The target is a bacterial DUF427 domain-containing protein.

Target sequence: MSFADRPDYRVDIHRRRNRITAEHDGRLIASTTAALLVDEQDHGLVFYFPRSDLQIELQRDPDAASRCPFKGQATYWRFDNDGDEPVCWSYEDPTEQVARLRNHVAFYQDRVIVRVGQAHPAVLGYGQP

Starting minibinder sequence: GEEEAARKAAALIERLREEFGPGYEFSSEPASPEERADEDGVLRVILVKPRGAPRPAILIDLTERDNFLLQ

Co-folded model of the target and the binder:
């Protein structure tokens, strides 16, 4: 199943200029002003962090893999020396429609707390003068 | 003010319910003293919690400026 079979399938990607952070067990693991907010059909909102804005090392999980027909092959990552389950995923070679996801990681939001902070100063509420 | 921040939080929560669906619970709280001391002046924090989870998954800081855009 792909966009060819579902041409109306919706994946909306928005660059956010808010300060957005990710925390796990009280530890800051990512902080960025360039997150991608992904609003995908039949999913909750998911925040993707530029790989360069991670503040923790990740180890690839070679035993975990999946393929999304709309986004591509998912690669899964674990905390270094931690755990038996992945903490995040990435699309190392995303489909053309979501190419912007390249070089970003998304954390499982039931394990990692995402905080959406102050918007960029040029984006004032609804009140641009 | 605090009344305006509470109204903005309630309006944003209604929007978030549409986007996340029934699997999430939403609430807001006044910002803590530490958060209010932040340079940008956080007024409230919106708590986005998966239903049945012990803690929120997403925290959204609400200031006088727009912190969360869905459009």
């Amino acid at each position: 199943m792909s966009f060819a079979d579902r041409p109306d399938y919706r994946v909306d990607i928005h660059r956010r200029r808010n300060r957005i952070t990710a925390e796990h067990d009280g530890r800051l693991i990512a902080s960025t002003t360039a997150a991608l907010l992904v609003d995908e059909q039949d999913h909750g909102l998911v925040f993707y962090f530029p790989r360069s804005d991670l503040q923790i090392e990740l180890q690839r999980d070679p035993d975990a893999a999946s393929r999304c027909p709309f986004k591509g092959q998912a690669t899964y990552w674990r905390f270094d020396n931690d755990g038996d389950e992945p903490v995040c995923w990435s699309y190392e070679d995303p489909t053309e429609q979501v190419a912007r996801l390249r070089n970003h990681v998304a954390f499982y939001q039931d394990r990692v707390i995402v905080r959406v902070g102050q918007a960029h100063p040029a984006v004032l509420g609804y009140g641009q003068p | 003010g605090e009344e305006e921040a509470a109204r903005k939080a309630a309006a944003l929560i209604e929007r978030l319910r549409e986007e996340f669906g029934p699997g999430y619970e939403f609430s807001s709280e006044p910002a803590s003293p530490e958060e209010r001391a932040d340079e940008d002046g956080v007024l409230r924090v919106i708590l986005v919690k998966p239903r049945g989870a012990p803690r929120p998954a997403i925290l959204i800081d609400l200031t006088e400026r727009d912190n969360f855009l869905l459009q």

All structures and binding effects described here are predicted by computation, and none has been measured.

The first round makes the mutation T63L, and predicted affinity falls below that of the starting sequence, which remains the working design. Thr63 lies in a binder loop and rests against the target's Gln118. With leucine there, the complex cannot be modelled reliably. A larger, wholly nonpolar side chain may be a poor neighbour for the glutamine's polar amide.

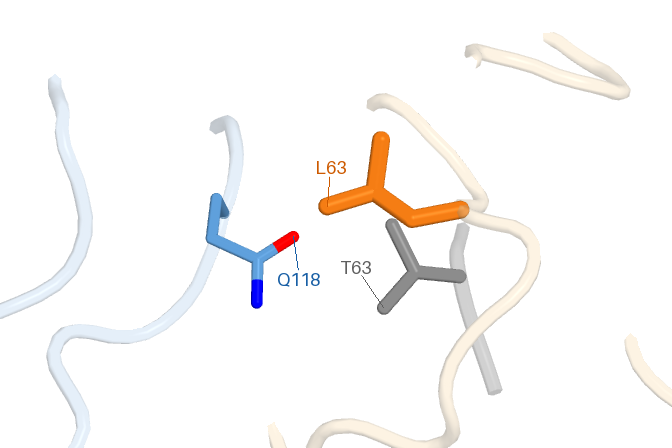
The binder's T63L mutation beside target Gln118, with the old side chain in gray, the new one in orange and the target in blue. The close-ups each come from a single predicted structure, whose polar contacts are dashed; the description keeps to bonds found in a majority of the models.

Under D61G, modelled binding is severely impaired. Asp61, in the binder's third strand, forms a salt bridge with target Arg115, lies against that residue and Gly117, and shares backbone hydrogen bonding with target Val116. The glycine variant has no dependable pose. Glycine removes the charge and makes the backbone more flexible, so both the ion pair and the strand pairing may suffer.

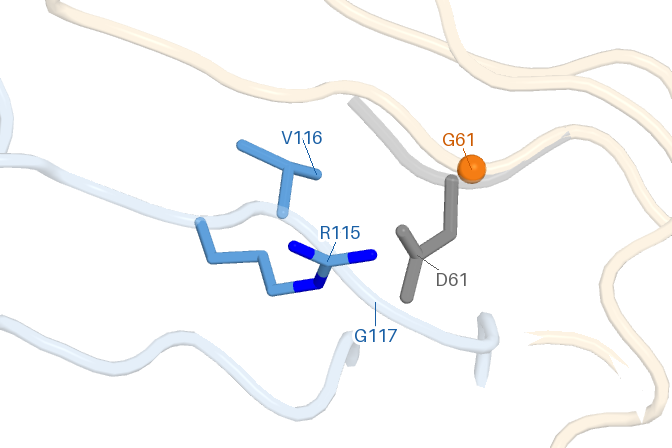
D61G laid onto the earlier design's pose, with target Arg115, Val116 and Gly117.

Given D66I, the binder is expected to bind the target less well. Asp66 sits in a binder loop and has no persistent contact with the target, yet the isoleucine variant cannot be placed with confidence. The contacts do not explain the loss, though a bulky, β-branched residue might restrict the shapes open to the loop.

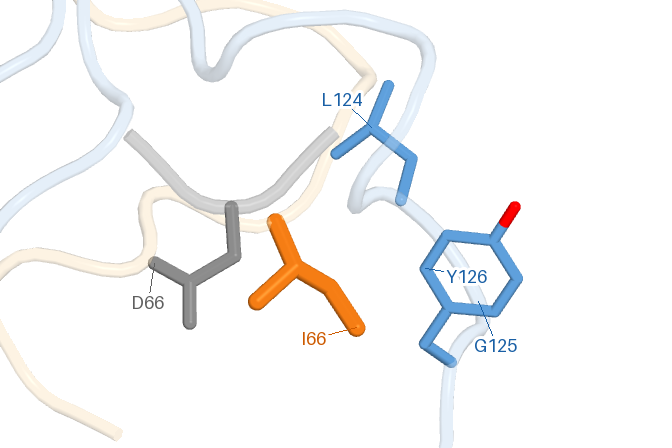
D66I, with target Leu124, Gly125 and Tyr126.

The D61P variant is predicted to bind far less tightly than the working design. No reliable pose emerges to replace the one in which binder Asp61 engages target Arg115 and Val116. Proline has neither a carboxylate for the arginine nor a backbone NH to donate, and its ring fits poorly in a paired strand. Like glycine, it probably costs both side-chain and backbone interactions.

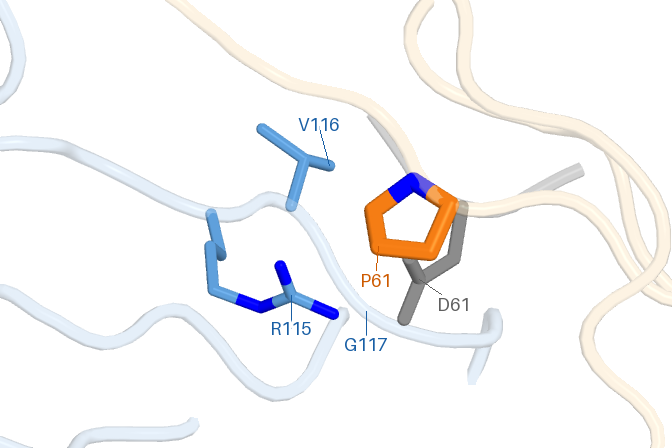
D61P, with target Arg115, Val116 and Gly117.

The complex between the target and the E19Q variant is computed to be about as tight as that of the working design. Glu19, in the binder's first helix, makes no lasting contact, whereas glutamine reaches target Leu45. Elsewhere, the backbone of binder Leu69 loses its hydrogen bond to target Arg16. Gain and loss may offset each other, and the mutation is not kept.

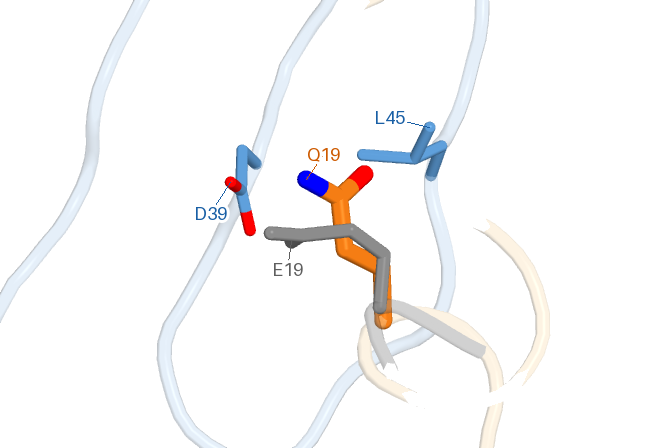
E19Q, with target Asp39 and Leu45.

The E35F variant binds about equally well in the prediction, and the working design stands. Glu35, in the binder's second helix, forms a salt bridge with target Arg115, while phenylalanine meets the same arginine through a backbone hydrogen bond. Binder Asn67 also loses its hydrogen bond to the backbone of target Ala119. The salt bridge appears dispensable, perhaps because binder Asp61 already offers Arg115 a negative partner.

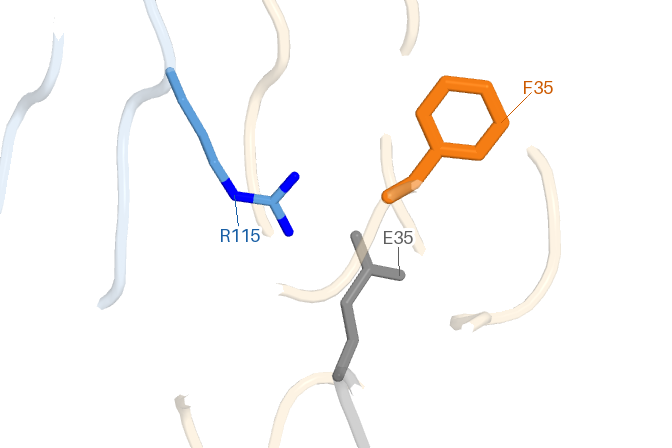
E35F and target Arg115, with the old binder laid onto the new pose.

Predicted affinity after F68I stands roughly level with that of the working design. In the binder's C-terminal loop, Phe68 only grazes target Arg16 and Asn18. Isoleucine makes a backbone hydrogen bond to Arg16 and leans on target Leu124, but the bond from binder Asn67 to target Ala119 again disappears. Exchanging one hydrophobic residue for another seems to rearrange contacts without net benefit, and Phe68 stays.

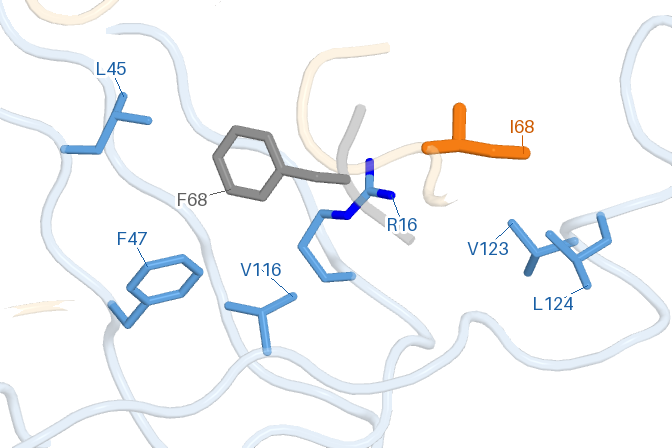
F68I, with target residues including Arg16, Phe47, Val116 and Leu124.

With A57L, computed binding to the target is impaired. Ala57, in the binder's third strand, fits against target Gln109 while its backbone pairs with that of target Val114. The leucine variant's placement is uncertain. Where the backbones approach so closely, there may be too little room for the larger side chain.

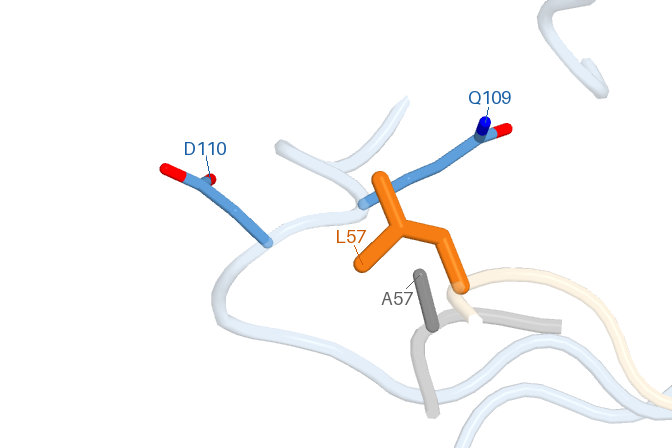
A57L, with target Gln109 and Asp110.

If the binder is given D66G, it is expected to bind better, and this variant becomes the working design. Where Asp66 has no regular partner on the target, glycine brushes target Gln118, although binder Asn67 gives up its hydrogen bond to target Ala119. So light a touch hardly accounts for the gain. Glycine can adopt backbone angles unfavourable to other residues and may let the loop settle more comfortably, which would also fit the loss with isoleucine.

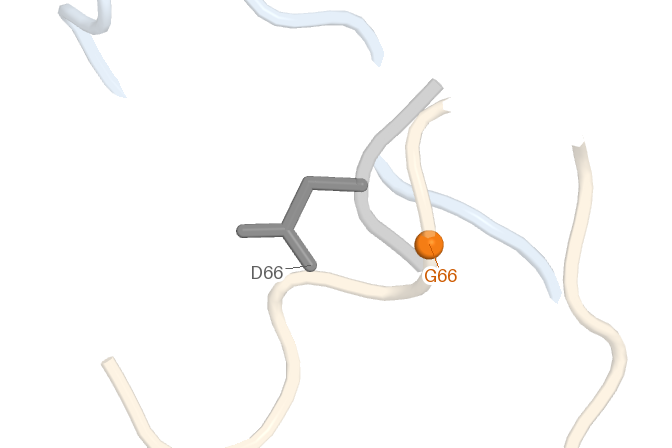
D66G, with the old binder laid onto the new pose and no target residue close enough to draw.

The Y24S variant is predicted to bind much less tightly than the new working design. Tyr24, in the binder's first strand, lies against target Gly44, and the serine variant yields no trustworthy complex. A glycine leaves the target's backbone exposed for a broad ring to cover. Serine keeps a hydroxyl but is probably too short to reach that surface.

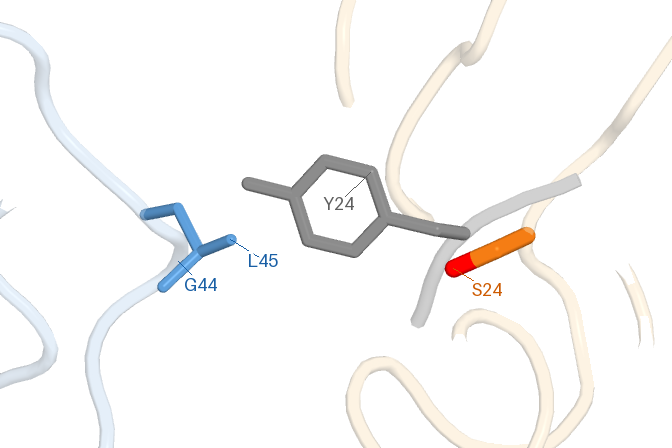
Y24S laid onto the earlier design's pose, with target Gly44 and Leu45.

The complex with the F20S variant is modelled as far weaker than that of the working design. Phe20, in the loop after the binder's first helix, presses against target Leu45. Serine leaves the binding arrangement unresolved. Burying an aromatic ring against leucine shields both from water, a benefit that a small polar residue is unlikely to supply.

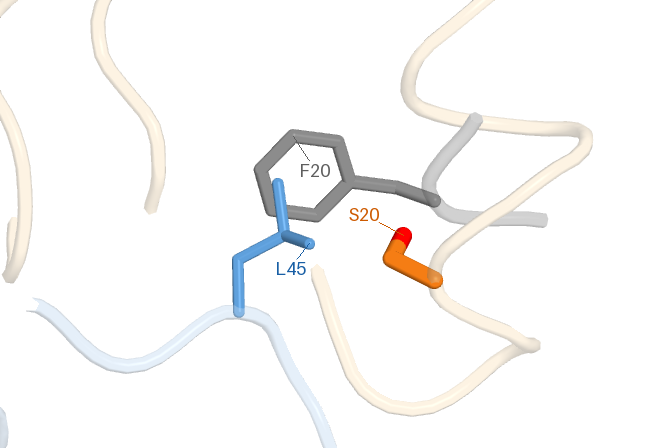
F20S, with target Leu45.

The G66Y variant binds much worse, according to the prediction. The glancing contact of binder Gly66 with target Gln118 gives way to a complex with no well-defined pose. Together with the isoleucine round, this suggests that the loop needs flexibility or very little bulk at position 66.

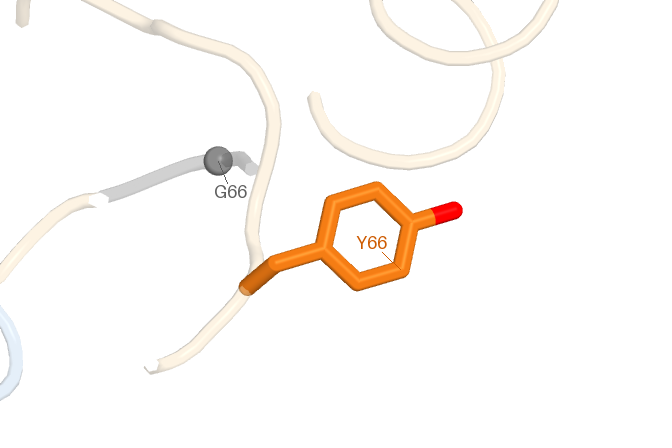
G66Y laid onto the earlier design's pose, with no target residue close enough to draw.

Computed affinity after Y24Q stands far below that of the working design. The contact between binder Tyr24 and target Gly44 is again at stake, and the variant cannot be positioned reliably. Glutamine is longer than serine and can also form hydrogen bonds, yet neither substitutes for tyrosine. The aromatic ring is probably what matters, whether it covers the target, supports the binder's own fold or does both.

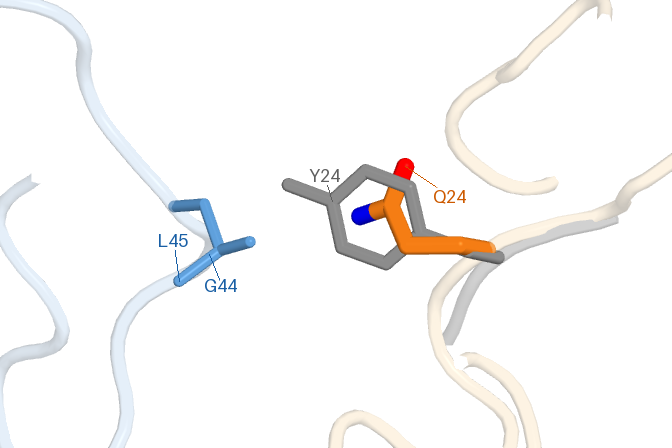
Y24Q laid onto the earlier design's pose, with target Gly44 and Leu45.

Under E19R, predicted binding is greatly improved, and the mutation joins D66G in the working design. Binder Glu19 places a negative charge near target Asp39, and arginine turns that opposition into a salt bridge. Elsewhere, binder Glu39 gains contact with target Gln118, and binder Asp61 with target Gly117. Since neutral glutamine leaves affinity about unchanged in the earlier round, the benefit probably comes more from supplying a positive partner than from removing repulsion.

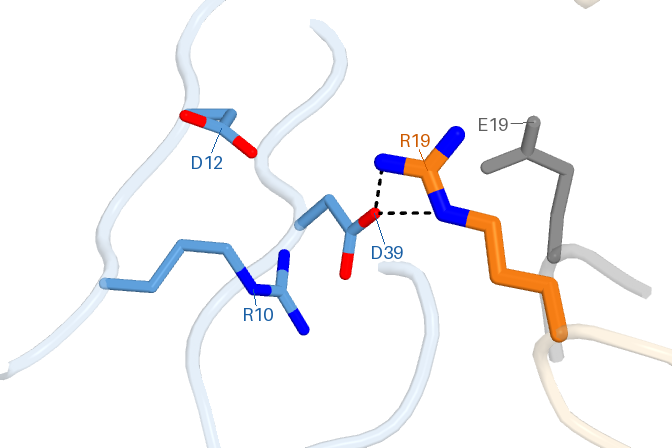
E19R, with target Arg10, Asp12 and Asp39.

Given L62S, the binder is expected to bind far worse. Leu62 belongs to the binder's third strand and only skims target Gln118, yet no convincing pose is obtained with serine. That marginal contact does not explain so large a loss. The leucine may help hold the strand against the rest of the binder, in position to pair with the target.

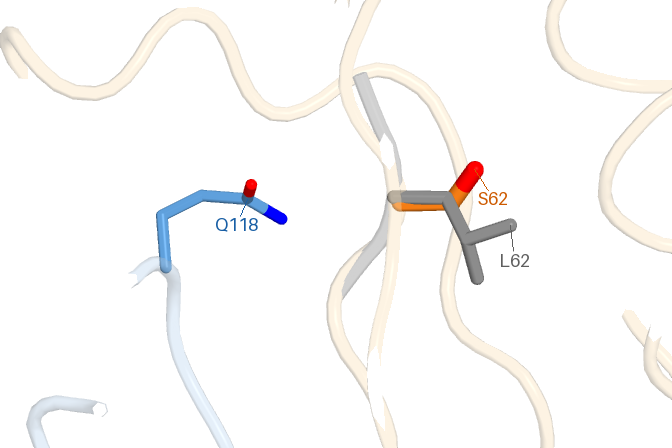
L62S laid onto the earlier design's pose, with target Gln118.

The R19P variant is computed to bind far less tightly than the working design. It removes the arginine that pairs with target Asp39 and leaves the binder's placement in doubt. Proline also interrupts helical hydrogen bonding, so it may distort the end of the binder's first helix and displace the neighbouring Phe20.

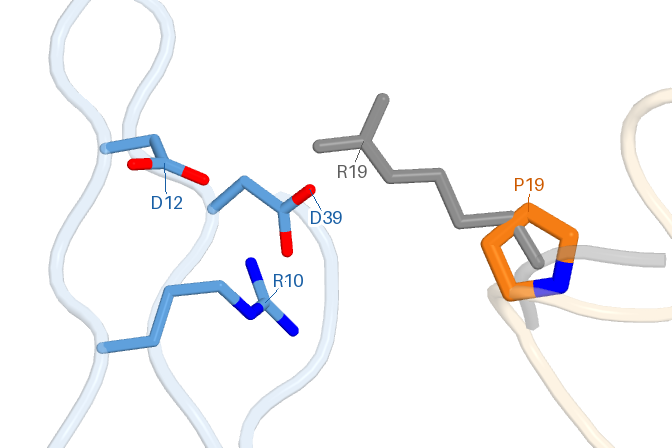
R19P laid onto the earlier design's pose, with target Arg10, Asp12 and Asp39.

The complex between the target and the F68D variant is predicted to be tighter than that of the working design, and the mutation is kept. Going into this round, binder Phe68 rests on target Leu124. Aspartate instead forms a salt bridge and a backbone hydrogen bond with target Arg16 and a hydrogen bond with target Asn18, while binder Asp61 loses contact with target Gly117. Isoleucine also makes a backbone bond to Arg16, with no gain in its round, so the carboxylate's polar contacts are the likelier source of the improvement.

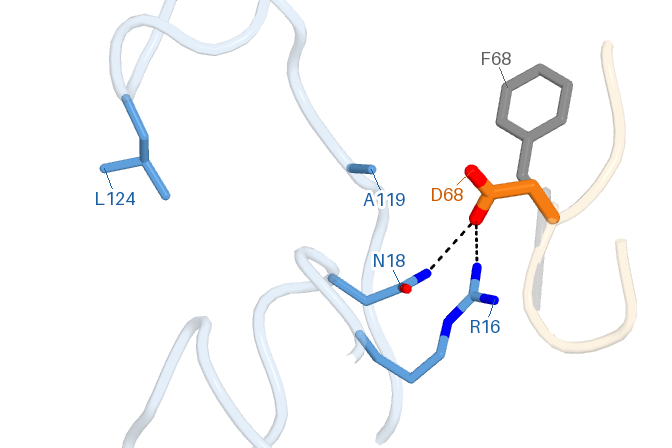
F68D, with target Arg16, Asn18, Ala119 and Leu124.

The best design of the series is D66G+E19R+F68D, which is predicted to bind far better than the starting sequence and has a confidently modelled interface.

Final sequence: GEEEAARKAAALIERLRERFGPGYEFSSEPASPEERADEDGVLRVILVKPRGAPRPAILIDLTERGNDLLQ

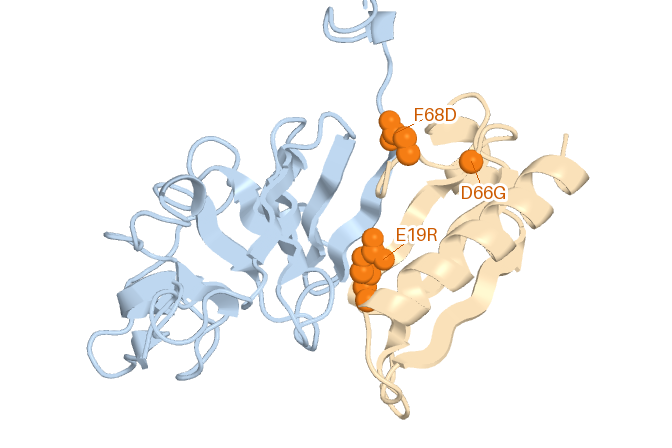
The whole final complex, with the target in pale blue, the binder in pale orange and the side chains that differ from the start as orange spheres.

The predictions favour a binder that pairs a strand with the target's own. The backbones of binder Ala57, Leu59 and Asp61 run along target Val114 and Val116, while binder Ile58, Leu59 and Ile60 supply nonpolar surface for target Phe47, Ile113 and Val116, respectively. In this strand, the preferred side chains are a small one at 57, aspartate at 61 facing target Arg115, and leucine at 62. Aromatic rings at binder positions 20 and 24 suit the target's Gly44 and Leu45.

Around this core, the predictions reward complementary charges: arginine at binder position 19 for target Asp39, and aspartate at 68 for target Arg16 and Asn18. Glycine is preferred at binder position 66, while position 35 tolerates the exchange of glutamate for phenylalanine. The binder changes to avoid are bulky residues at 57, 63 or 66, polar replacements for the rings at 20 and 24 or the leucine at 62, glycine or proline at 61, and proline or a negative charge at 19.